Target, an Immunity 53 family protein from Fibrella: MNELQSTLQWISDWFKVNCDGDWEHENQIMIQTISNPGWLLTVDLSDTTLENIEREETFDNSETDWYFYTISEKKFTGSGDLSKLPSLLYAFQENALLSQE

Starting nanobody, numbered sequentially along its chain: EVQLVESGGGLVQPGGSLRLSCAASGRDFSTYSMGWFRQAPGKGRELVASIFASTGGIYYPDSVEGRFTISRDNAKRMVYLQMNSLRAEDTAVYYCAAVSTLSTSLNSRYWGQGTQVTVSS

Predicted complex (target, then binder):
Amino acid sequence: MNELQSTLQWISDWFKVNCDGDWEHENQIMIQTISNPGWLLTVDLSDTTLENIEREETFDNSETDWYFYTISEKKFTGSGDLSKLPSLLYAFQENALLSQE
Amino acid sequence: EVQLVESGGGLVQPGGSLRLSCAASGRDFSTYSMGWFRQAPGKGRELVASIFASTGGIYYPDSVEGRFTISRDNAKRMVYLQMNSLRAEDTAVYYCAAVSTLSTSLNSRYWGQGTQVTVSS
């Protein structure tokens, strides 16, 4: 399984573990395009083990090589150029794994 | 799977410096994101530095930014934490941690045994 496949499987399993019949109706993972152009990834973290993380990272090399994310107020919010969707997914997973006890 | 061993802790005066090392064994070291955590008596572990495998991004909380530097040497399977301008509040057990995006396990985080840093006059 390649790295992206592993990350997508991890994210799916993470979401499933948080499902309790109610949580998944109010908490989403969203991926959408933005007008830069680029990608936006959001992950709702309320009532998960990740809800108290506070972090941010900015990388800005050029108009076609950039990303930015924040984790605050129980939400991961990341954006990047059109090549950065895998990077945003990896950033969410890595922050989750490094922030666990 | 990776095993981690920290070294370089000790007693140092305020304003001094220490360099911590974390030796990793196991396969695919370059694919692991690495972090340093510290734990003072009676407190939880707090992240003080991380370096992500995917982006190479480096993070420090405000309490140590400008004083601590994380680095890695993938050929030697080493992670380092250079700690400068040490203060009494930096006294803690320091732990190296590794995580991998190649594992599907929800708890794919490995810890070392820790090394004591004591900053005292």

The target site is mainly helical, spanning parts of E3 to V17 and S87 to L98, and is bordered by loops and by strands carrying R55, E57, Y67 and Y69. All structures and binding effects here come from computation, not experiment.

Every mutation is made in the binder and judged against the template, the best design so far. The first template is the starting nanobody, which cannot be placed reliably on the target.

## Trial 1

Would G35Y in CDR1 and R109Y in CDR3 together be a gain or a loss for binding?

A predicted loss. Neither version settles convincingly on the target, so contacts cannot explain the result, and neither tyrosine can be blamed alone.

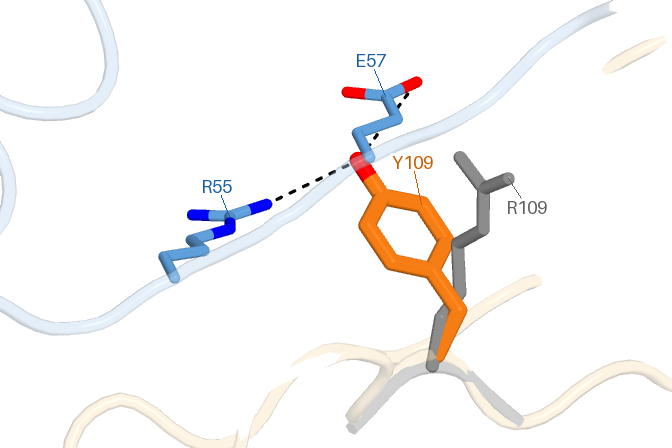
R109Y near target R55 and E57, with the old binder laid onto the new pose, the old side chain gray, the new one orange and target residues blue. Only one of the repeated predictions is pictured each time, with dashes for its possible hydrogen bonds; the text goes by what most predictions agree on, which may be fewer bonds.

## Trial 2

After T101L in CDR3, how well does this binder bind?

Better than before, the prediction says. A credible pose appears, with L101 lying against the target's E3, Y90 and E94. Leucine is longer and greasier than threonine, and plausibly anchors the loop on the tyrosine ring and the glutamates' carbon stems. L101 joins the template.

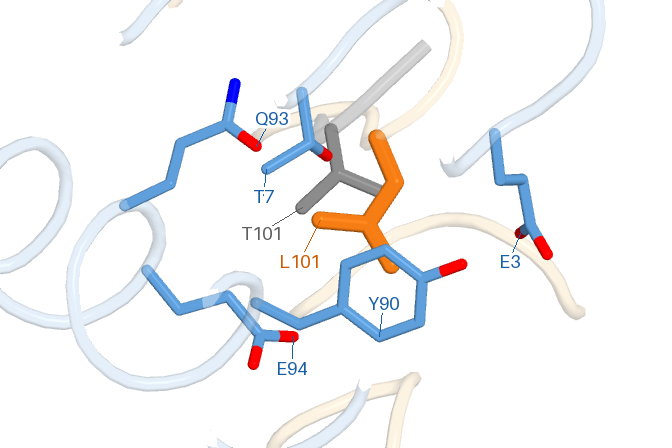
T101L with target E3, Y90, Q93 and E94.

## Trial 3

Would S54G with Y59L, both in CDR2, be considered an affinity-maturing change?

No, predicted affinity erodes. Binder S54 rests on the target's Y90 and hydrogen-bonds to E94 through both side chain and backbone, whereas glycine keeps only the backbone bond. Binder Y59 lies against target R55, which leucine merely grazes.

Elsewhere, binder T55 gains contact with target A91, but R109 loses its salt bridge to target E101. Either mutation could be responsible for the decline.

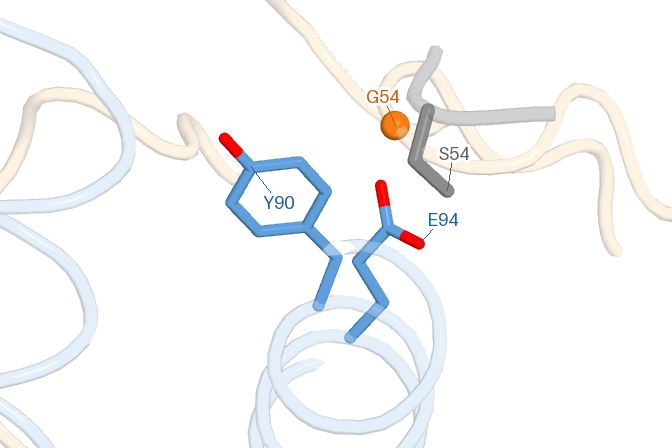
S54G with target Y90 and E94.

## Trial 4

Is L106T in CDR3 a gain or a loss for binding to the target?

A computed loss. L106 nestles against the target's W10, D13, W14 and V17, and with threonine the pose becomes uncertain. A shorter, more polar side chain probably covers this largely hydrophobic patch poorly.

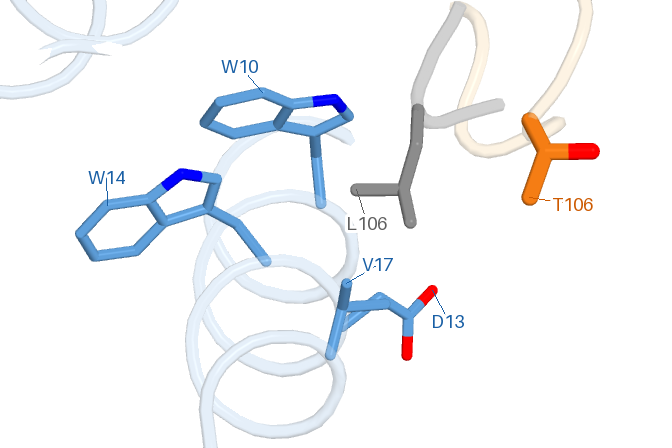
L106T with target W10, D13, W14 and V17.

## Trial 5

How well does the binder bind after F52N in CDR2?

Far less well, according to the model. F52 covers the target's E94, N95 and L98, while the asparagine variant finds no dependable placement. The likely cost is the loss of nonpolar surface against this helix.

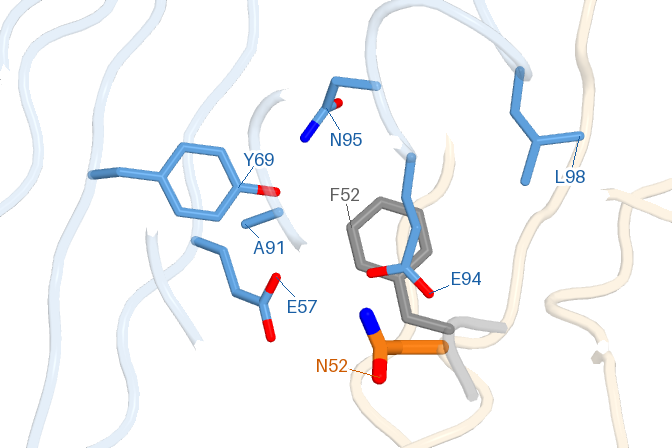
F52N laid onto the earlier pose, with target A91, E94, N95 and L98.

## Trial 6

Would L106R count as affinity maturation?

No, predicted affinity falls steeply. Leucine's fit against the target's W10, D13, W14 and V17 gives way to an unresolved pose. Arginine could in principle pair with D13, but both this result and the threonine one suggest that the patch prefers a nonpolar partner.

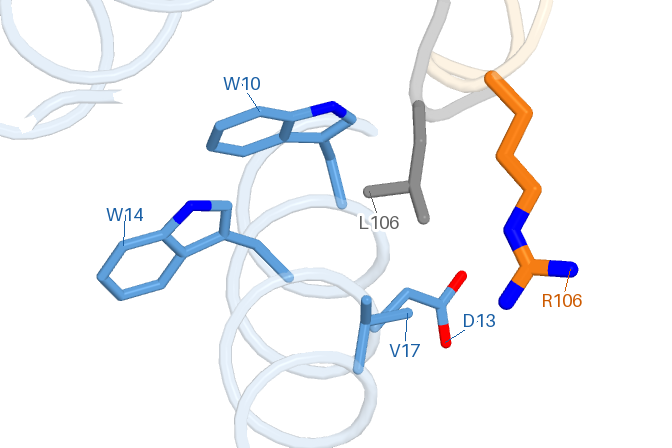
L106R with target W10, D13, W14 and V17.

## Trial 7

Would A97W, at the base of CDR3, be a gain or a loss?

A large predicted loss. Binder A97 only brushes the target's L98, and tryptophan leaves the complex without a trustworthy pose. A light contact need not mean spare room: the big ring may crowd the interface or distort the loop.

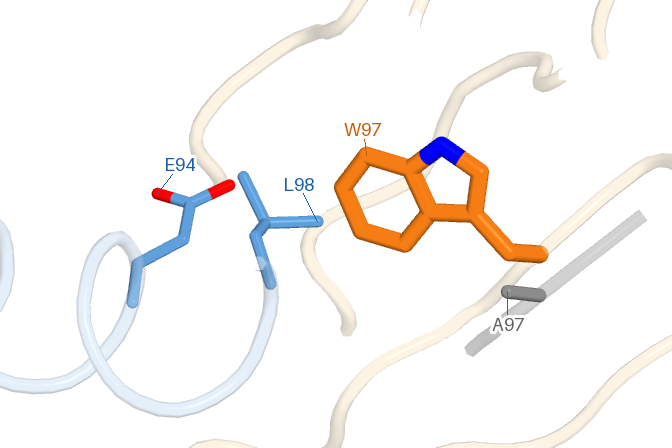
A97W with target E94 and L98.

## Trial 8

After G57E in CDR2 and S100A in CDR3, how well does this binder bind?

It is expected to bind far less well. Binder G57 and S100 make only glancing contact with the target's E57 and Q93, respectively, yet the variant has no convincing placement. Repulsion between the new glutamate and target E57 is plausible, though the effect of S100A cannot be separated out.

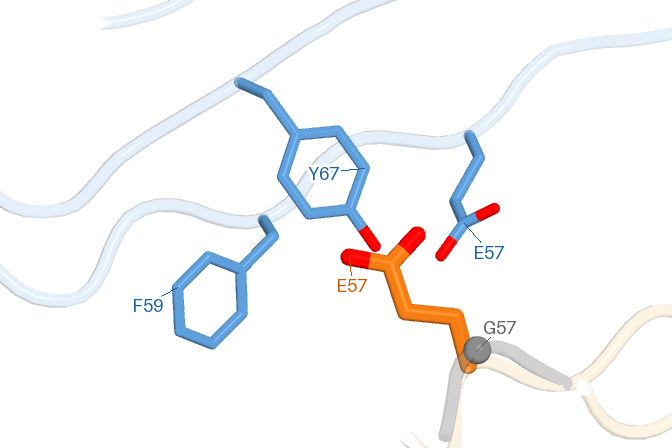
G57E laid onto the earlier pose, with target E57, F59 and Y67.

## Trial 9

Is R109L an affinity-maturing change?

No, modelled affinity declines. R109 lies along the target's L97 and E101, donating a hydrogen bond to the L97 backbone and forming a salt bridge with E101. Leucine's side chain can make neither bond, which may be why the pose becomes doubtful.

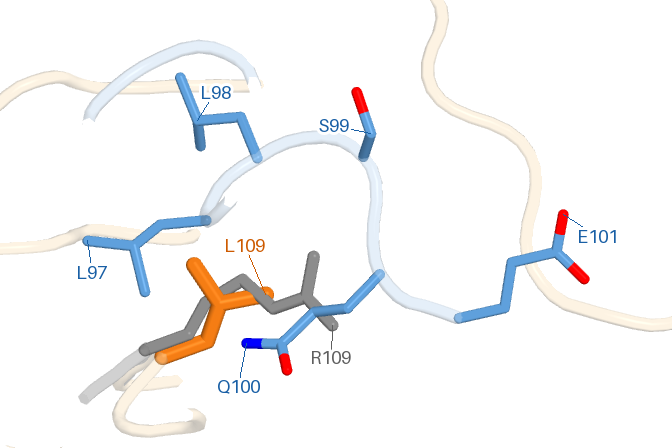
R109L with target L97, L98, Q100 and E101.

## Trial 10

Would F52L be a gain or a loss for binding to the target?

A large predicted gain. Where phenylalanine meets the target's E94, N95 and L98, leucine sits against A91 and E94, and binder L101 now also reaches target Q93. Unlike asparagine, leucine keeps the position hydrophobic, and it may let the binder seat better than the rigid ring does. L52 is carried forward.

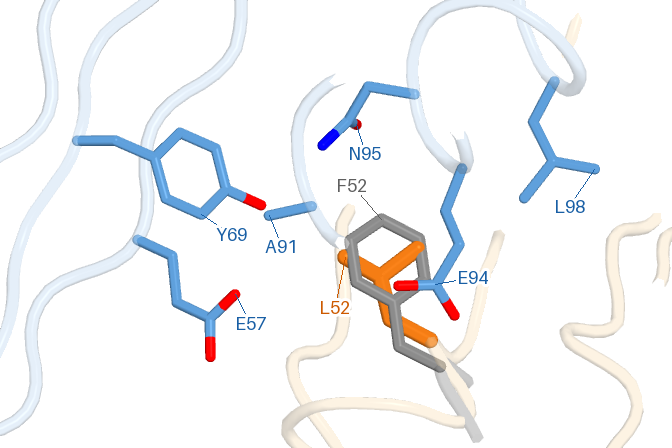
F52L with target A91, E94, N95 and L98.

## Trial 11

With R109F, how well does the binder bind?

Much less well in the prediction. In this template, R109 hydrogen-bonds to the target's L97 backbone and touches Q100. Phenylalanine contacts L97, L98 and E101 but gives up that bond, while binder F37 loses target L98 and L101 loses target Q93. As with leucine, nonpolar surface seems a poor substitute for a positively charged hydrogen-bond donor.

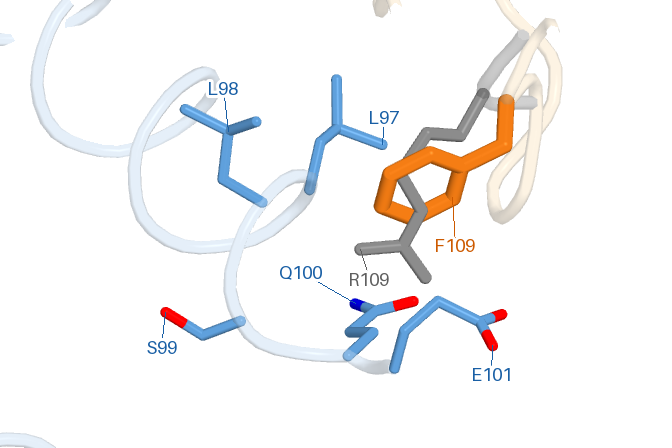
R109F with target L97, L98, Q100 and E101.

## Trial 12

Would L52R together with Y59E be considered affinity-maturing?

No, computed affinity drops sharply. R52 forms salt bridges to the target's E57 and E94, but loses leucine's contact with A91. E59 still touches target R55, yet lacks tyrosine's hydrogen bond to the E54 backbone and brings negative charge close to target E57. The blame cannot be divided, but new salt bridges evidently do not guarantee a better design.

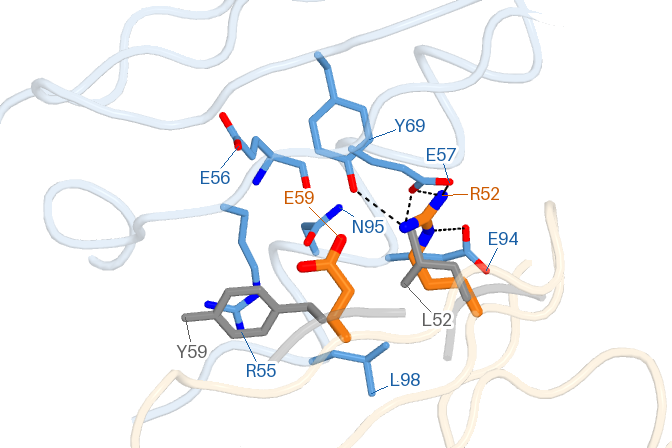
L52R and Y59E with target R55, E57 and E94.

## Trial 13

Are S33T in CDR1 and R109K in CDR3 jointly a gain or a loss?

A predicted gain. Threonine keeps serine's hydrogen bond and contact with the target's E94 and, with its extra methyl group, also reaches L98. Arginine bonds to the target's L97 backbone, whereas lysine bonds to the backbones of L97, L98 and Q100. It also trades contact with Q100 for contact with L98.

Lysine's charged tip may suit the carbonyls exposed where this helix ends. Both mutations enter the template, with neither earning the credit alone.

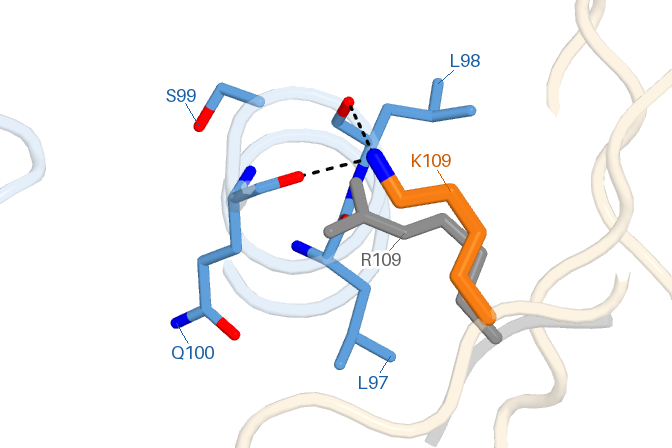
R109K with target L97, L98, S99 and Q100.

## Trial 14

After L102R in CDR3, how well does this binder bind?

About as well as before, by prediction. Leucine's contact with the target's E3 becomes a salt bridge. Binder N107 gains contact with target Q100, while F37 loses target L98. These exchanges appear to balance, and the template keeps L102.

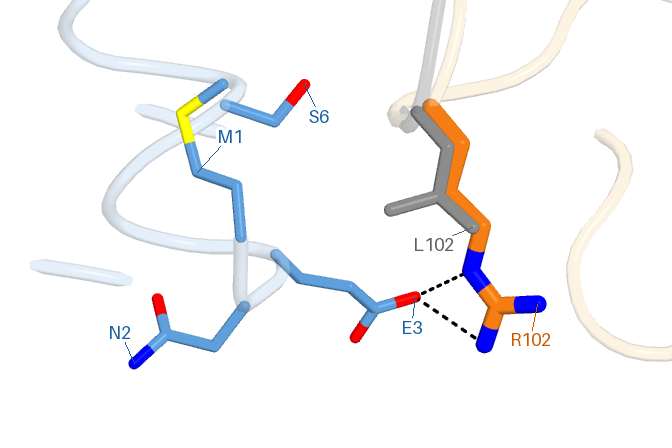
L102R with target M1, N2, E3 and S6.

## Trial 15

Would V99P in CDR3 mature affinity?

No, it severely erodes predicted affinity. V99 presses against the target's L97 and L98, and with proline no reliable pose remains. Proline restricts the backbone and removes its amide hydrogen, so it may bend the loop away from these leucines.

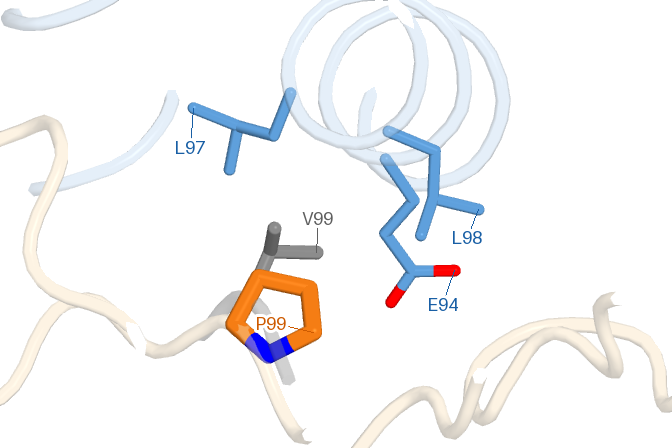
V99P with target E94, L97 and L98.

## Trial 16

Is S54G on its own a gain or a loss?

A modelled loss. Glycine again keeps the backbone bond to the target's E94 but forfeits the side-chain bond and the contact with Y90. Binder K109 also loses its bond to the target's L97 backbone. With Y59 unchanged, this trial shows that the serine itself matters, probably through its hydroxyl.

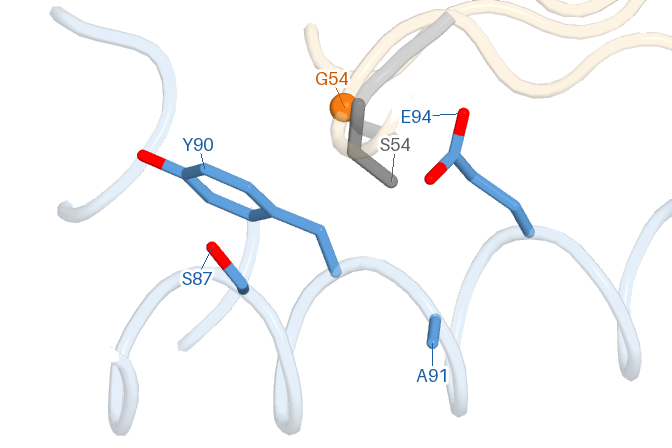
S54G with target S87, Y90, A91 and E94.

## Trial 17

How well does the binder bind after G35F?

Far less well, the model predicts. G35 only skims the target's L98, and phenylalanine leaves the placement uncertain. The absence of a side chain may be what makes room for L98, a reading consistent with the earlier variant containing G35Y.

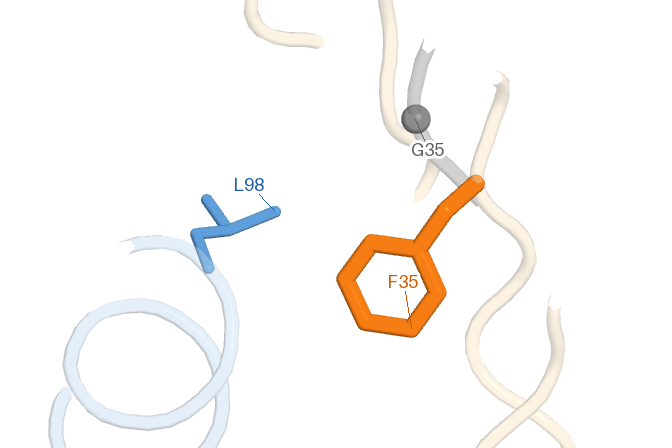
G35F with target L98.

## Trial 18

Would A53Y in CDR2 be considered an affinity-maturing change?

Yes, predicted affinity matures. Tyrosine preserves alanine's backbone hydrogen bond to the target's E94 and extends to E3, both resting against it and hydrogen-bonding to it. A long ring tipped with a hydroxyl seems well suited to that reach. Binder L101 also gains a backbone bond with target Q93, and N107 meets target Q100. Y53 joins the template.

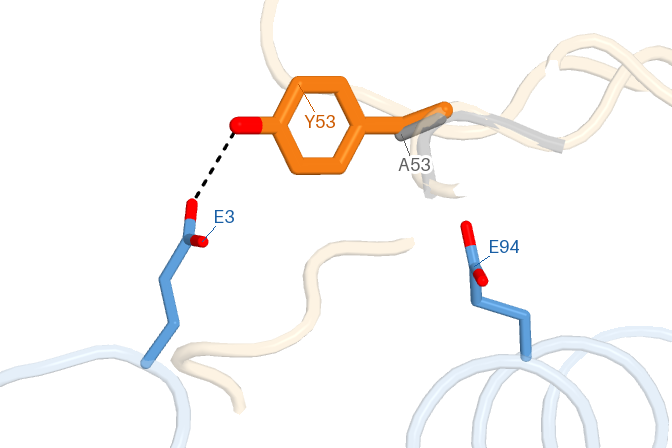
A53Y with target E3 and E94.

## Trial 19

Would T33I be a gain or a loss for binding?

A large computed loss. T33 hydrogen-bonds to the target's E94 and touches both E94 and L98, while the isoleucine variant cannot be placed with confidence. Isoleucine is branched like threonine but bulkier, and lacks the hydroxyl that serine and threonine both offer E94, which probably explains the drop.

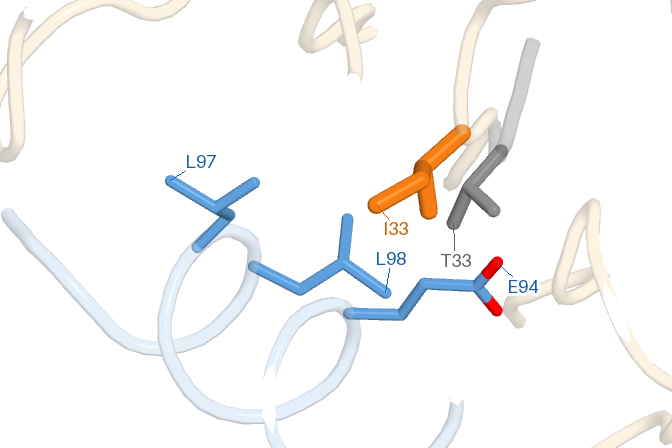
T33I with target E94, L97 and L98.

## The overall best design

The best design comes from trial 18 and carries S33T, F52L, A53Y, T101L and R109K. It has a confidently modelled interface and is predicted to bind far better than the starting nanobody.

Its sequence: EVQLVESGGGLVQPGGSLRLSCAASGRDFSTYTMGWFRQAPGKGRELVASILYSTGGIYYPDSVEGRFTISRDNAKRMVYLQMNSLRAEDTAVYYCAAVSLLSTSLNSKYWGQGTQVTVSS

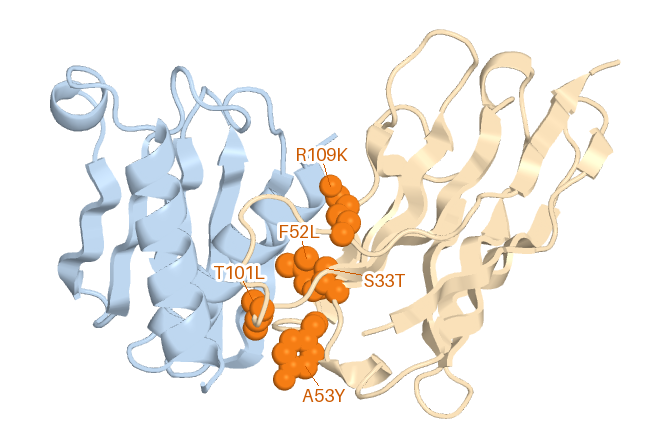
The whole final complex, with the target pale blue, the binder pale orange and side chains that differ from the start as orange spheres.

What does this target want from a binder? The predictions favor surrounding its E94 with hydrogen bonds, supplied by small hydroxyl side chains at binder positions 33 and 54 and by the backbone at 53 and 54. They favor leucine at 52 and 101 against the same helix, and tyrosine at 53 to reach target E3.

Target L97 and L98 are best met by binder V99, with F37 also touching L98, and the target's W10 and W14 patch by binder L106. At 109, the preference is for a positively charged donor to the target's backbone, lysine in the best design. Position 102 accepts leucine or arginine.

The predictions argue against bulky rings at binder positions 35 and 97, proline at 99, polar replacements at 52 and 106, glycine at 54, and purely nonpolar side chains at 33 and 109. Acidic residues near target E57 also look unfavorable, although they appear only in paired mutations.